# An antibody Fv against a DUF2249 domain-containing protein

The starting design was an antibody Fv that sat across a helix of its target, a DUF2249 domain-containing protein from Actinomycetes. Nothing here was measured: structures and outcomes alike were computed.

Target sequence: MAVEPIELKTPDAAETKASGCACGHENTSEIVLDVRSIPHAIRHATIFGALGSIAPGFSLDIVADHNPLPLLAQLDEKQPGNFAVSYVTDGPDEWKVRFTRA

Starting design: VH: EVQLVQSGAEVKKPGESLKISCKGSGYNFNVGFLGWVRQMPGKGLEWMGMIYPYHSITYYSEKFKVQVTISADKSISTAYLQWSSLKASDTAMYYCARLPFYFDDDQDYWGQGTLVTVSS VL: DIVMTQTPLSLSVTPGQPASISCRSSQSLPEDFGYSLFHWYLQKPGQSPQLLIYEISNRASGVPDRFSGSGSGTDFTLKISRVEAEDVGVYYCMQMRQVPLTFGQGTKVEIK

This is the structural model for those sequences.
């Protein structure tokens, strides 16, 4: 008769909801950061922090009310070659720009 | 030091094609926007369009988008402004400029200009 | 398109006197990602345009402190506290906040 250490029964431990597959295999990369709602004082740090957390092969979508050309230029000067850029929505009222980490 | 060096002056006839160039050095040419600006004789500055070489993103002023093609060759750090069929009204000075959307050294950079004369 | 309207279009100034140039945009020009994408350029006779003031109020490299810029929203001003002979040329405002990028019509400054 096999005796096992107590695992609590717990478990419904068969699933890890908090650490689900969202962590990397969905290639949906539907992480969306709407910068229109971010206070100006923290906007730069929030955007660069979010971009810095994206794993290779995954994407962050930035949503703005205009084409964020300064962000594009600054990112490439600071982190050359780290991101591919594509436009999911290219205006005129909403700009959704996808940054994919290489 | 950053430099933008444009191709030399051109004298053309209406209907001829033309491709003028702007070669950048002293910075990573493929990163950032490079723009083209027209100045007709005795007139002000007109933004024609710009290109971001690394991402292959090109923007045109509506006035110019069917008249010219803006392109770049990333391997030789060179941008181009091209007409398929010149008109006399294309007689102007054409500048290229590095158009920084933020400034880290308190300046921008312009080419010396290319004078294009189109006359019958 | 954002229309940039400069006034006056021509200005004749006695040496040593102040000059002021206004630029009005047809739409507000709020900061974009922390940057105020409104600039002043000077084109001296026979030369390429050169950056004079960037982001409304910052002097470009080598620009004397007699030049100052101010403004917000739709109204912007360039001031020269004492005009000198080398200040002659055409002054342009420019917005880079929105494509298409646009210049003002230019203000020609002459010494009288």

Binder residues carry H: for the heavy chain or L: for the light chain, and target residues have no prefix. Numbering is sequential along each chain.

The helix ran from L69 to E77. H:F33 and H:F101 lay against L69, while H:F101, L:Y35 and L:L37 gathered around P70. H:Y52 and H:H55 each touched L72 and hydrogen-bonded to D76. On the flanks, the light chain reached H66 and I47, and the heavy chain reached V85 and Y87.

Each step made one mutation in the template, meaning the best design so far.

## The light chain at H66 and Q74

Step 1 changed R to Y at position L:97, and the result was level with the template by the score. Tyrosine rested against H66 as arginine had, suggesting that this contact did not need a positive charge. The template kept arginine.

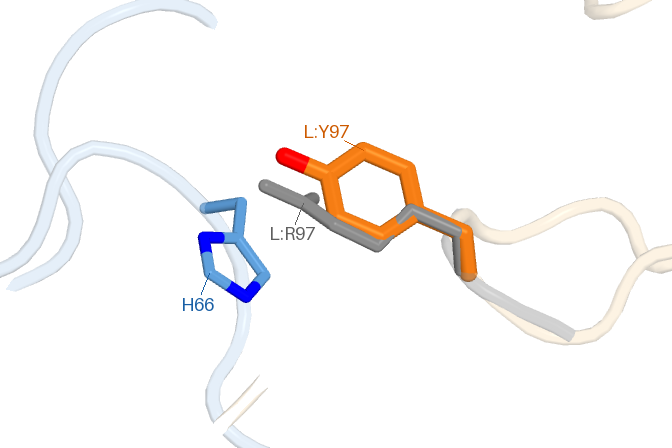
R to Y at position L:97 beside H66, with the old side chain gray, the new one orange and the target blue. Only one of the repeated predictions is pictured each time, with dashes for its possible hydrogen bonds; the text goes by what most predictions agree on, which may be fewer bonds.

Step 2, Y to T at position L:35, made little difference by the score. Tyrosine had leaned on P70 and Q74 and hydrogen-bonded to Q74. The smaller threonine gave up the packing but still made a hydrogen bond to Q74. It was not adopted.

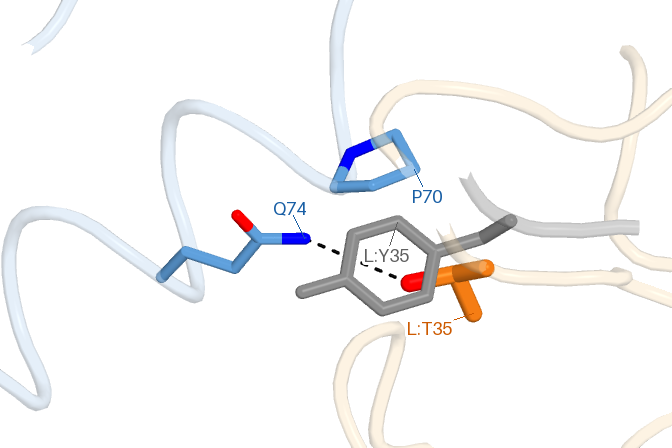
Y to T at position L:35, with target P70 and Q74.

## Rings around the helix

Step 3 changed F to M at position H:101 and was far inferior by the score. The CDR-H3 phenylalanine had covered L69 and P70, whereas the variant could not be placed reliably. Methionine is also hydrophobic, so the flat, rigid shape of the ring probably mattered. Phenylalanine stayed.

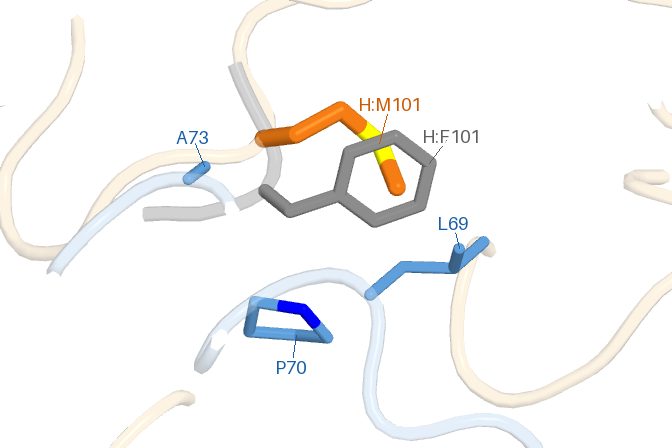
F to M at position H:101, with target L69, P70 and A73.

In step 4, F to I at position L:33 gave a design far inferior by the score. The ring had touched I47 and L71, bridging two helices. No dependable binding geometry emerged with isoleucine, perhaps because a shorter, branched side chain could not span that surface. The mutation was dropped.

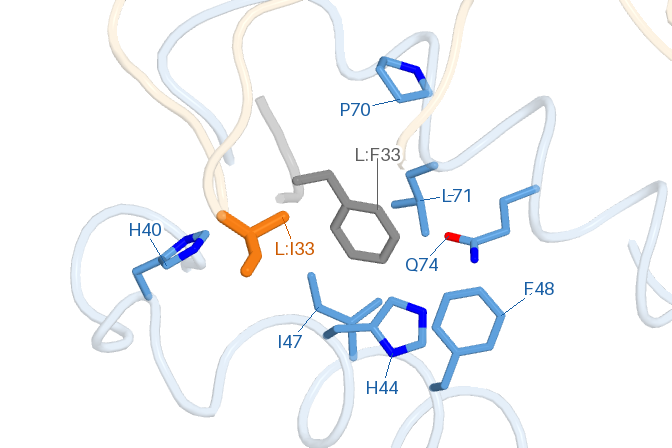
F to I at position L:33, overlaid on the template's pose near target I47, P70 and L71.

Step 5 introduced H to M at position H:55; by the score, it was greatly inferior. Histidine had contacted L72, D76 and V85, with a hydrogen bond to D76. Methionine's side chain cannot donate that bond, a plausible cause, although the variant's placement was too uncertain to confirm it. Histidine remained.

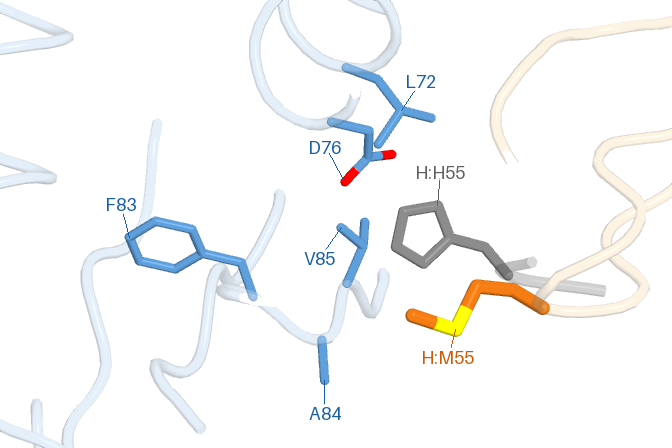
H to M at position H:55, overlaid on the template's pose near target L72, D76 and V85.

## The surface from H66 to P70

Step 6, V to I at position L:99, was superior by the score. Valine in CDR-L3 had only grazed L69, and isoleucine, one carbon larger, settled against it. H:M50 also gained contact with L69, while H:Y59 gained packing on Y87 and lost its hydrogen bond to N67. Fuller burial of the hydrophobic L69 probably explained the gain. This variant became the template.

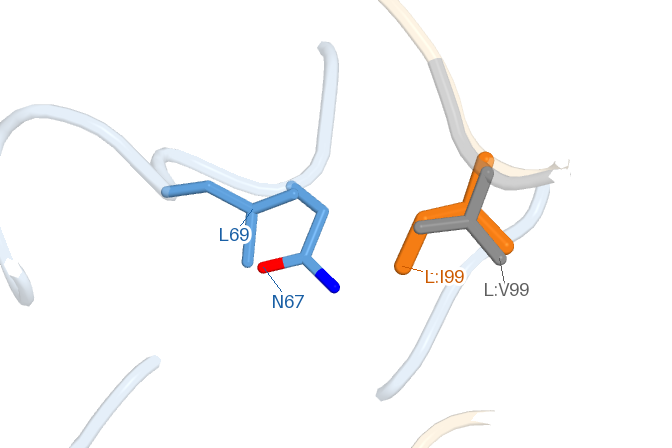
V to I at position L:99, with target N67 and L69.

Step 7 changed D to Y at position L:32, which proved far inferior by the score. Aspartate had hydrogen-bonded to H66 and fitted against H66 and P70. The variant had no trustworthy pose; the bulk of the ring, the loss of the carboxylate or both may have been responsible. Aspartate was retained.

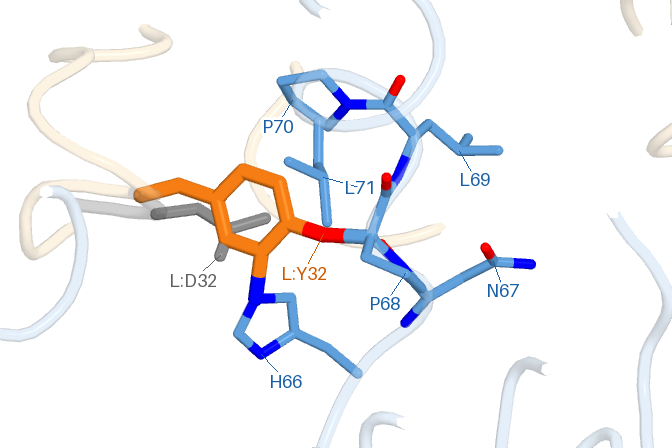
D to Y at position L:32, with the target stretch from H66 to L71.

## The flanks at V85 and I47

With H to Y at position H:55, step 8 was far inferior by the score. Histidine had again been touching L72 and V85 and bonding to D76, and its replacement left the complex poorly defined. Since neither methionine nor tyrosine could stand in, the site seemed to need a compact polar ring. The template was unchanged.

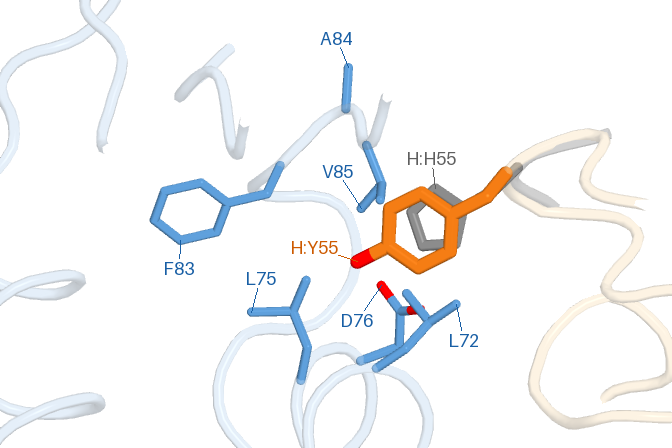
H to Y at position H:55, overlaid on the template's pose near target L72, D76 and V85.

Step 9, F to Y at position L:33, was comparable by the score. In this template, phenylalanine touched I47, P68, P70 and L71. Tyrosine exchanged the L71 contact for one with R43 and held the others. Together with the isoleucine result, this suggested that an aromatic ring mattered and an added hydroxyl was tolerated. Phenylalanine was kept.

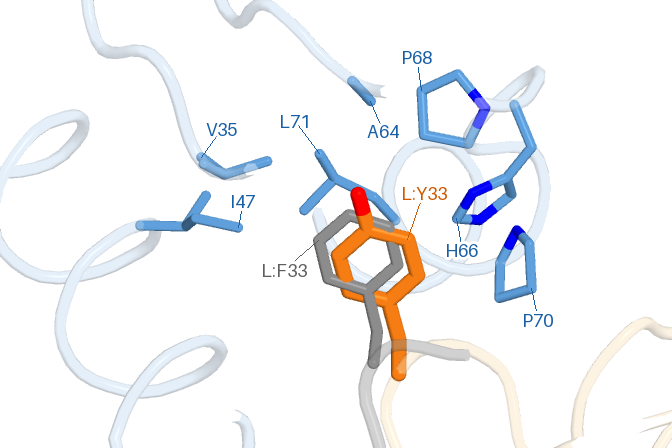
F to Y at position L:33, with target I47, P68, P70 and L71.

## The helix from L72 to E77

Step 10 changed Y to T at position H:102, and the design was superior by the score. Threonine preserved tyrosine's contacts with A73, Q74 and E77, including a hydrogen bond to E77, so its own contacts did not explain the gain. Neighbouring H:F103 now reached Q74, possibly because the smaller residue let the loop settle differently. Threonine was carried forward.

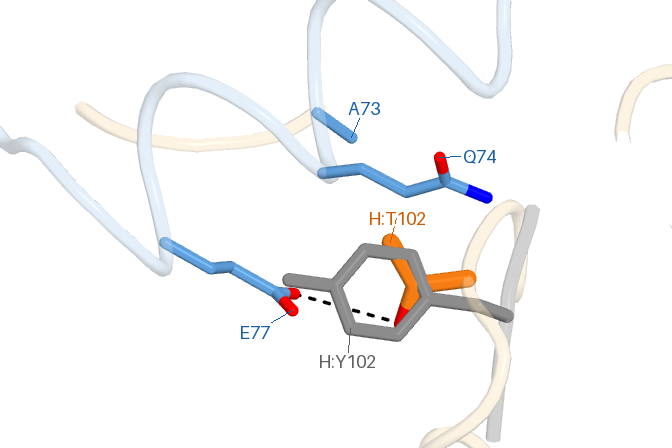
Y to T at position H:102, with target A73, Q74 and E77.

In step 11, Y to L at position H:52 came out superior by the score. Tyrosine had touched L72, A73 and D76, hydrogen-bonding to D76 and the backbone of L72. Leucine kept only the hydrophobic contact with L72.

Around it, the backbone of H:G32 gained a hydrogen bond to D76, H:V31 reached E77, and H:F33 shifted from L72 to A73. H:H55 lost contact with A84, as did H:T102 with E77. Removing the large ring may have let CDR-H1 approach the helix and supply D76 with another partner. Leucine entered the template.

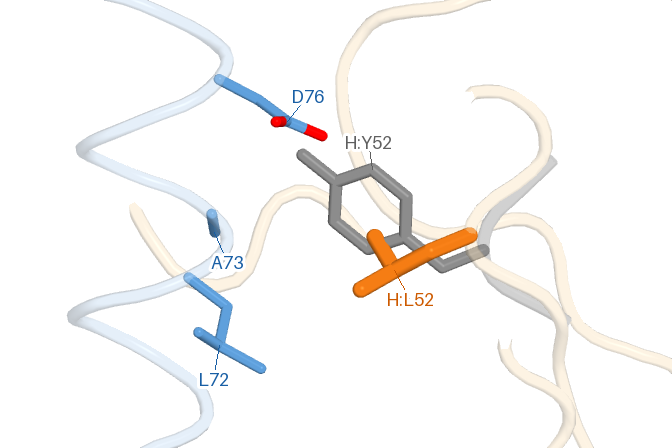
Y to L at position H:52, with target L72, A73 and D76.

Step 12, G to K at position H:32, was inferior by the score, and by a wide margin. Lysine formed a salt bridge with E77, while H:H55 gained packing on D76 and L:F33 on R43. However, glycine's backbone bond to D76 disappeared, along with the bond from H:Y54 to the G81 backbone and the packing of H:L52 on L72 and H:F101 on P70. Fitting a long side chain here apparently disturbed more than the charge pair repaid. Glycine stayed.

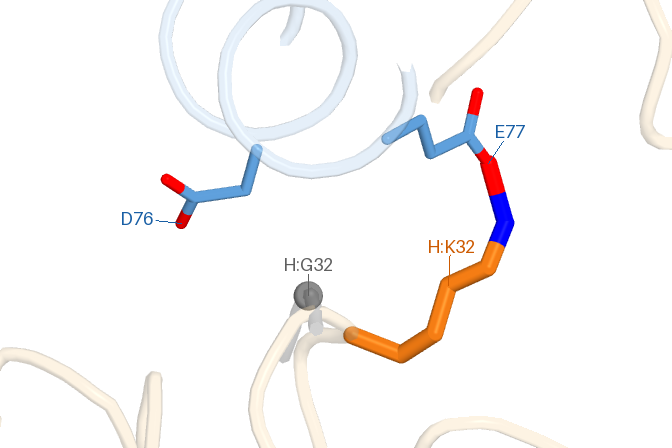
G to K at position H:32, with target D76 and E77.

## Positions in CDR-H3 and CDR-L3

Step 13 changed D to P at position H:105 and left the design about equal by the score. Neither residue made a consistent target contact. H:F33 regained L72 and H:T102 regained E77, without evident benefit, and proline was not taken up.

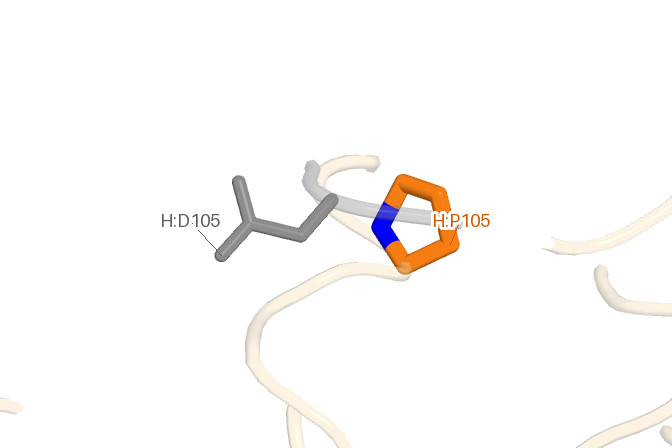
D to P at position H:105, with no target residue near enough to draw.

For step 14, M to L at position L:96, the score again showed no real change. Methionine had no stable contact with the target, and leucine merely brushed L69. H:F101 lost its contact with P70 at no apparent net cost. The template kept methionine.

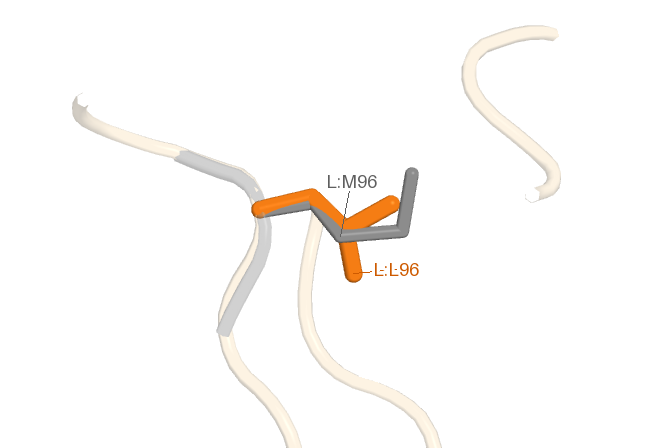
M to L at position L:96, with no target residue near enough to draw.

## Tyrosines facing Q74 and Y87

Step 15, Y to F at position L:35, was on a par with the template by the score. The ring still lay against P70 and Q74, but the hydrogen bond to Q74 went with the hydroxyl. Threonine had made the opposite trade in an earlier template, so either interaction alone seemed adequate. Tyrosine remained.

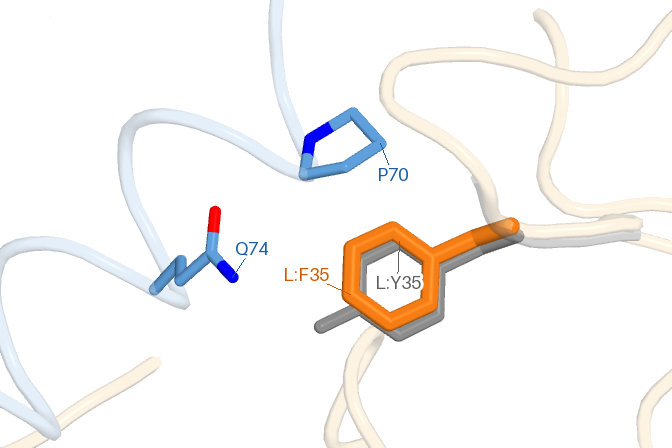
Y to F at position L:35, with target P70 and Q74.

Step 16 changed Y to R at position H:59 and was inferior by the score. Tyrosine had touched L69 and Y87 and hydrogen-bonded to Y87. Arginine still touched Y87 and formed a salt bridge with D90, which probably did not compensate for losing the hydrogen bond and the cover over L69. It was set aside.

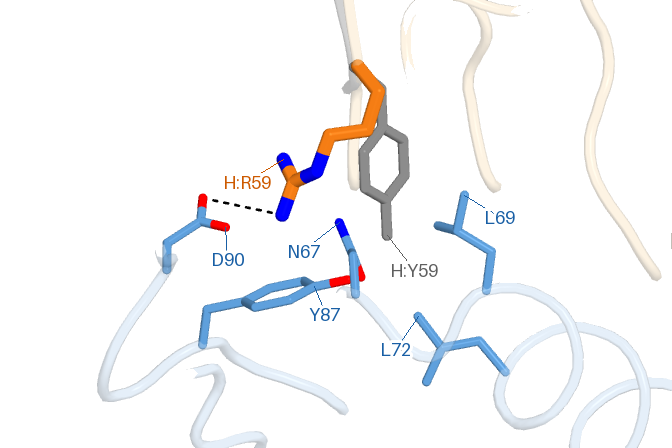
Y to R at position H:59, with target L69, Y87 and D90.

## The interface as a whole

The best design was the template from step 11, combining V to I at position L:99, Y to T at position H:102 and Y to L at position H:52. It was far superior to the start by the score, and its interface was predicted with confidence.

Final design: VH: EVQLVQSGAEVKKPGESLKISCKGSGYNFNVGFLGWVRQMPGKGLEWMGMILPYHSITYYSEKFKVQVTISADKSISTAYLQWSSLKASDTAMYYCARLPFTFDDDQDYWGQGTLVTVSS VL: DIVMTQTPLSLSVTPGQPASISCRSSQSLPEDFGYSLFHWYLQKPGQSPQLLIYEISNRASGVPDRFSGSGSGTDFTLKISRVEAEDVGVYYCMQMRQIPLTFGQGTKVEIK

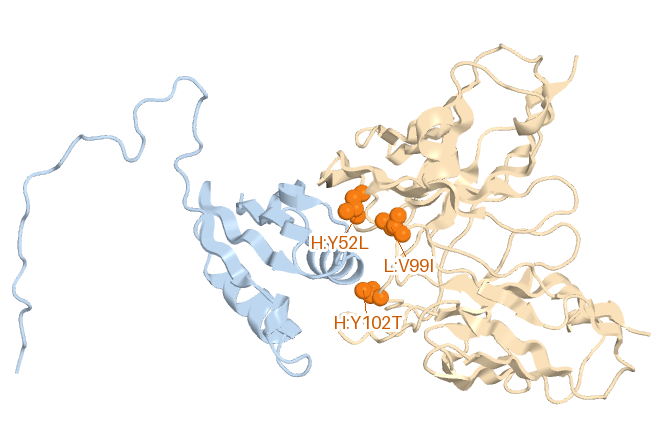
The final complex, with the target pale blue, the binder pale orange and the side chains that differ from the start as orange spheres.

The predictions favored hydrophobic cover over L69 and P70, with phenylalanine at H:101, isoleucine at L:99 and tyrosine at H:59, which also bonded to Y87. Beside this patch, they favored an aromatic ring at L:33 against I47 and aspartate at L:32 facing H66. Farther along the helix, they preferred compact residues: leucine at H:52 on L72, threonine at H:102 by Q74, and histidine at H:55 and glycine at H:32 as hydrogen-bond partners for D76.

Positions L:35, L:96, L:97 and H:105 tolerated the substitutions tried. The predictions argued against removing the rings at H:101 and L:33, replacing H:H55, enlarging L:D32, or giving up existing packing and hydrogen bonds for a salt bridge at H:32 or H:59.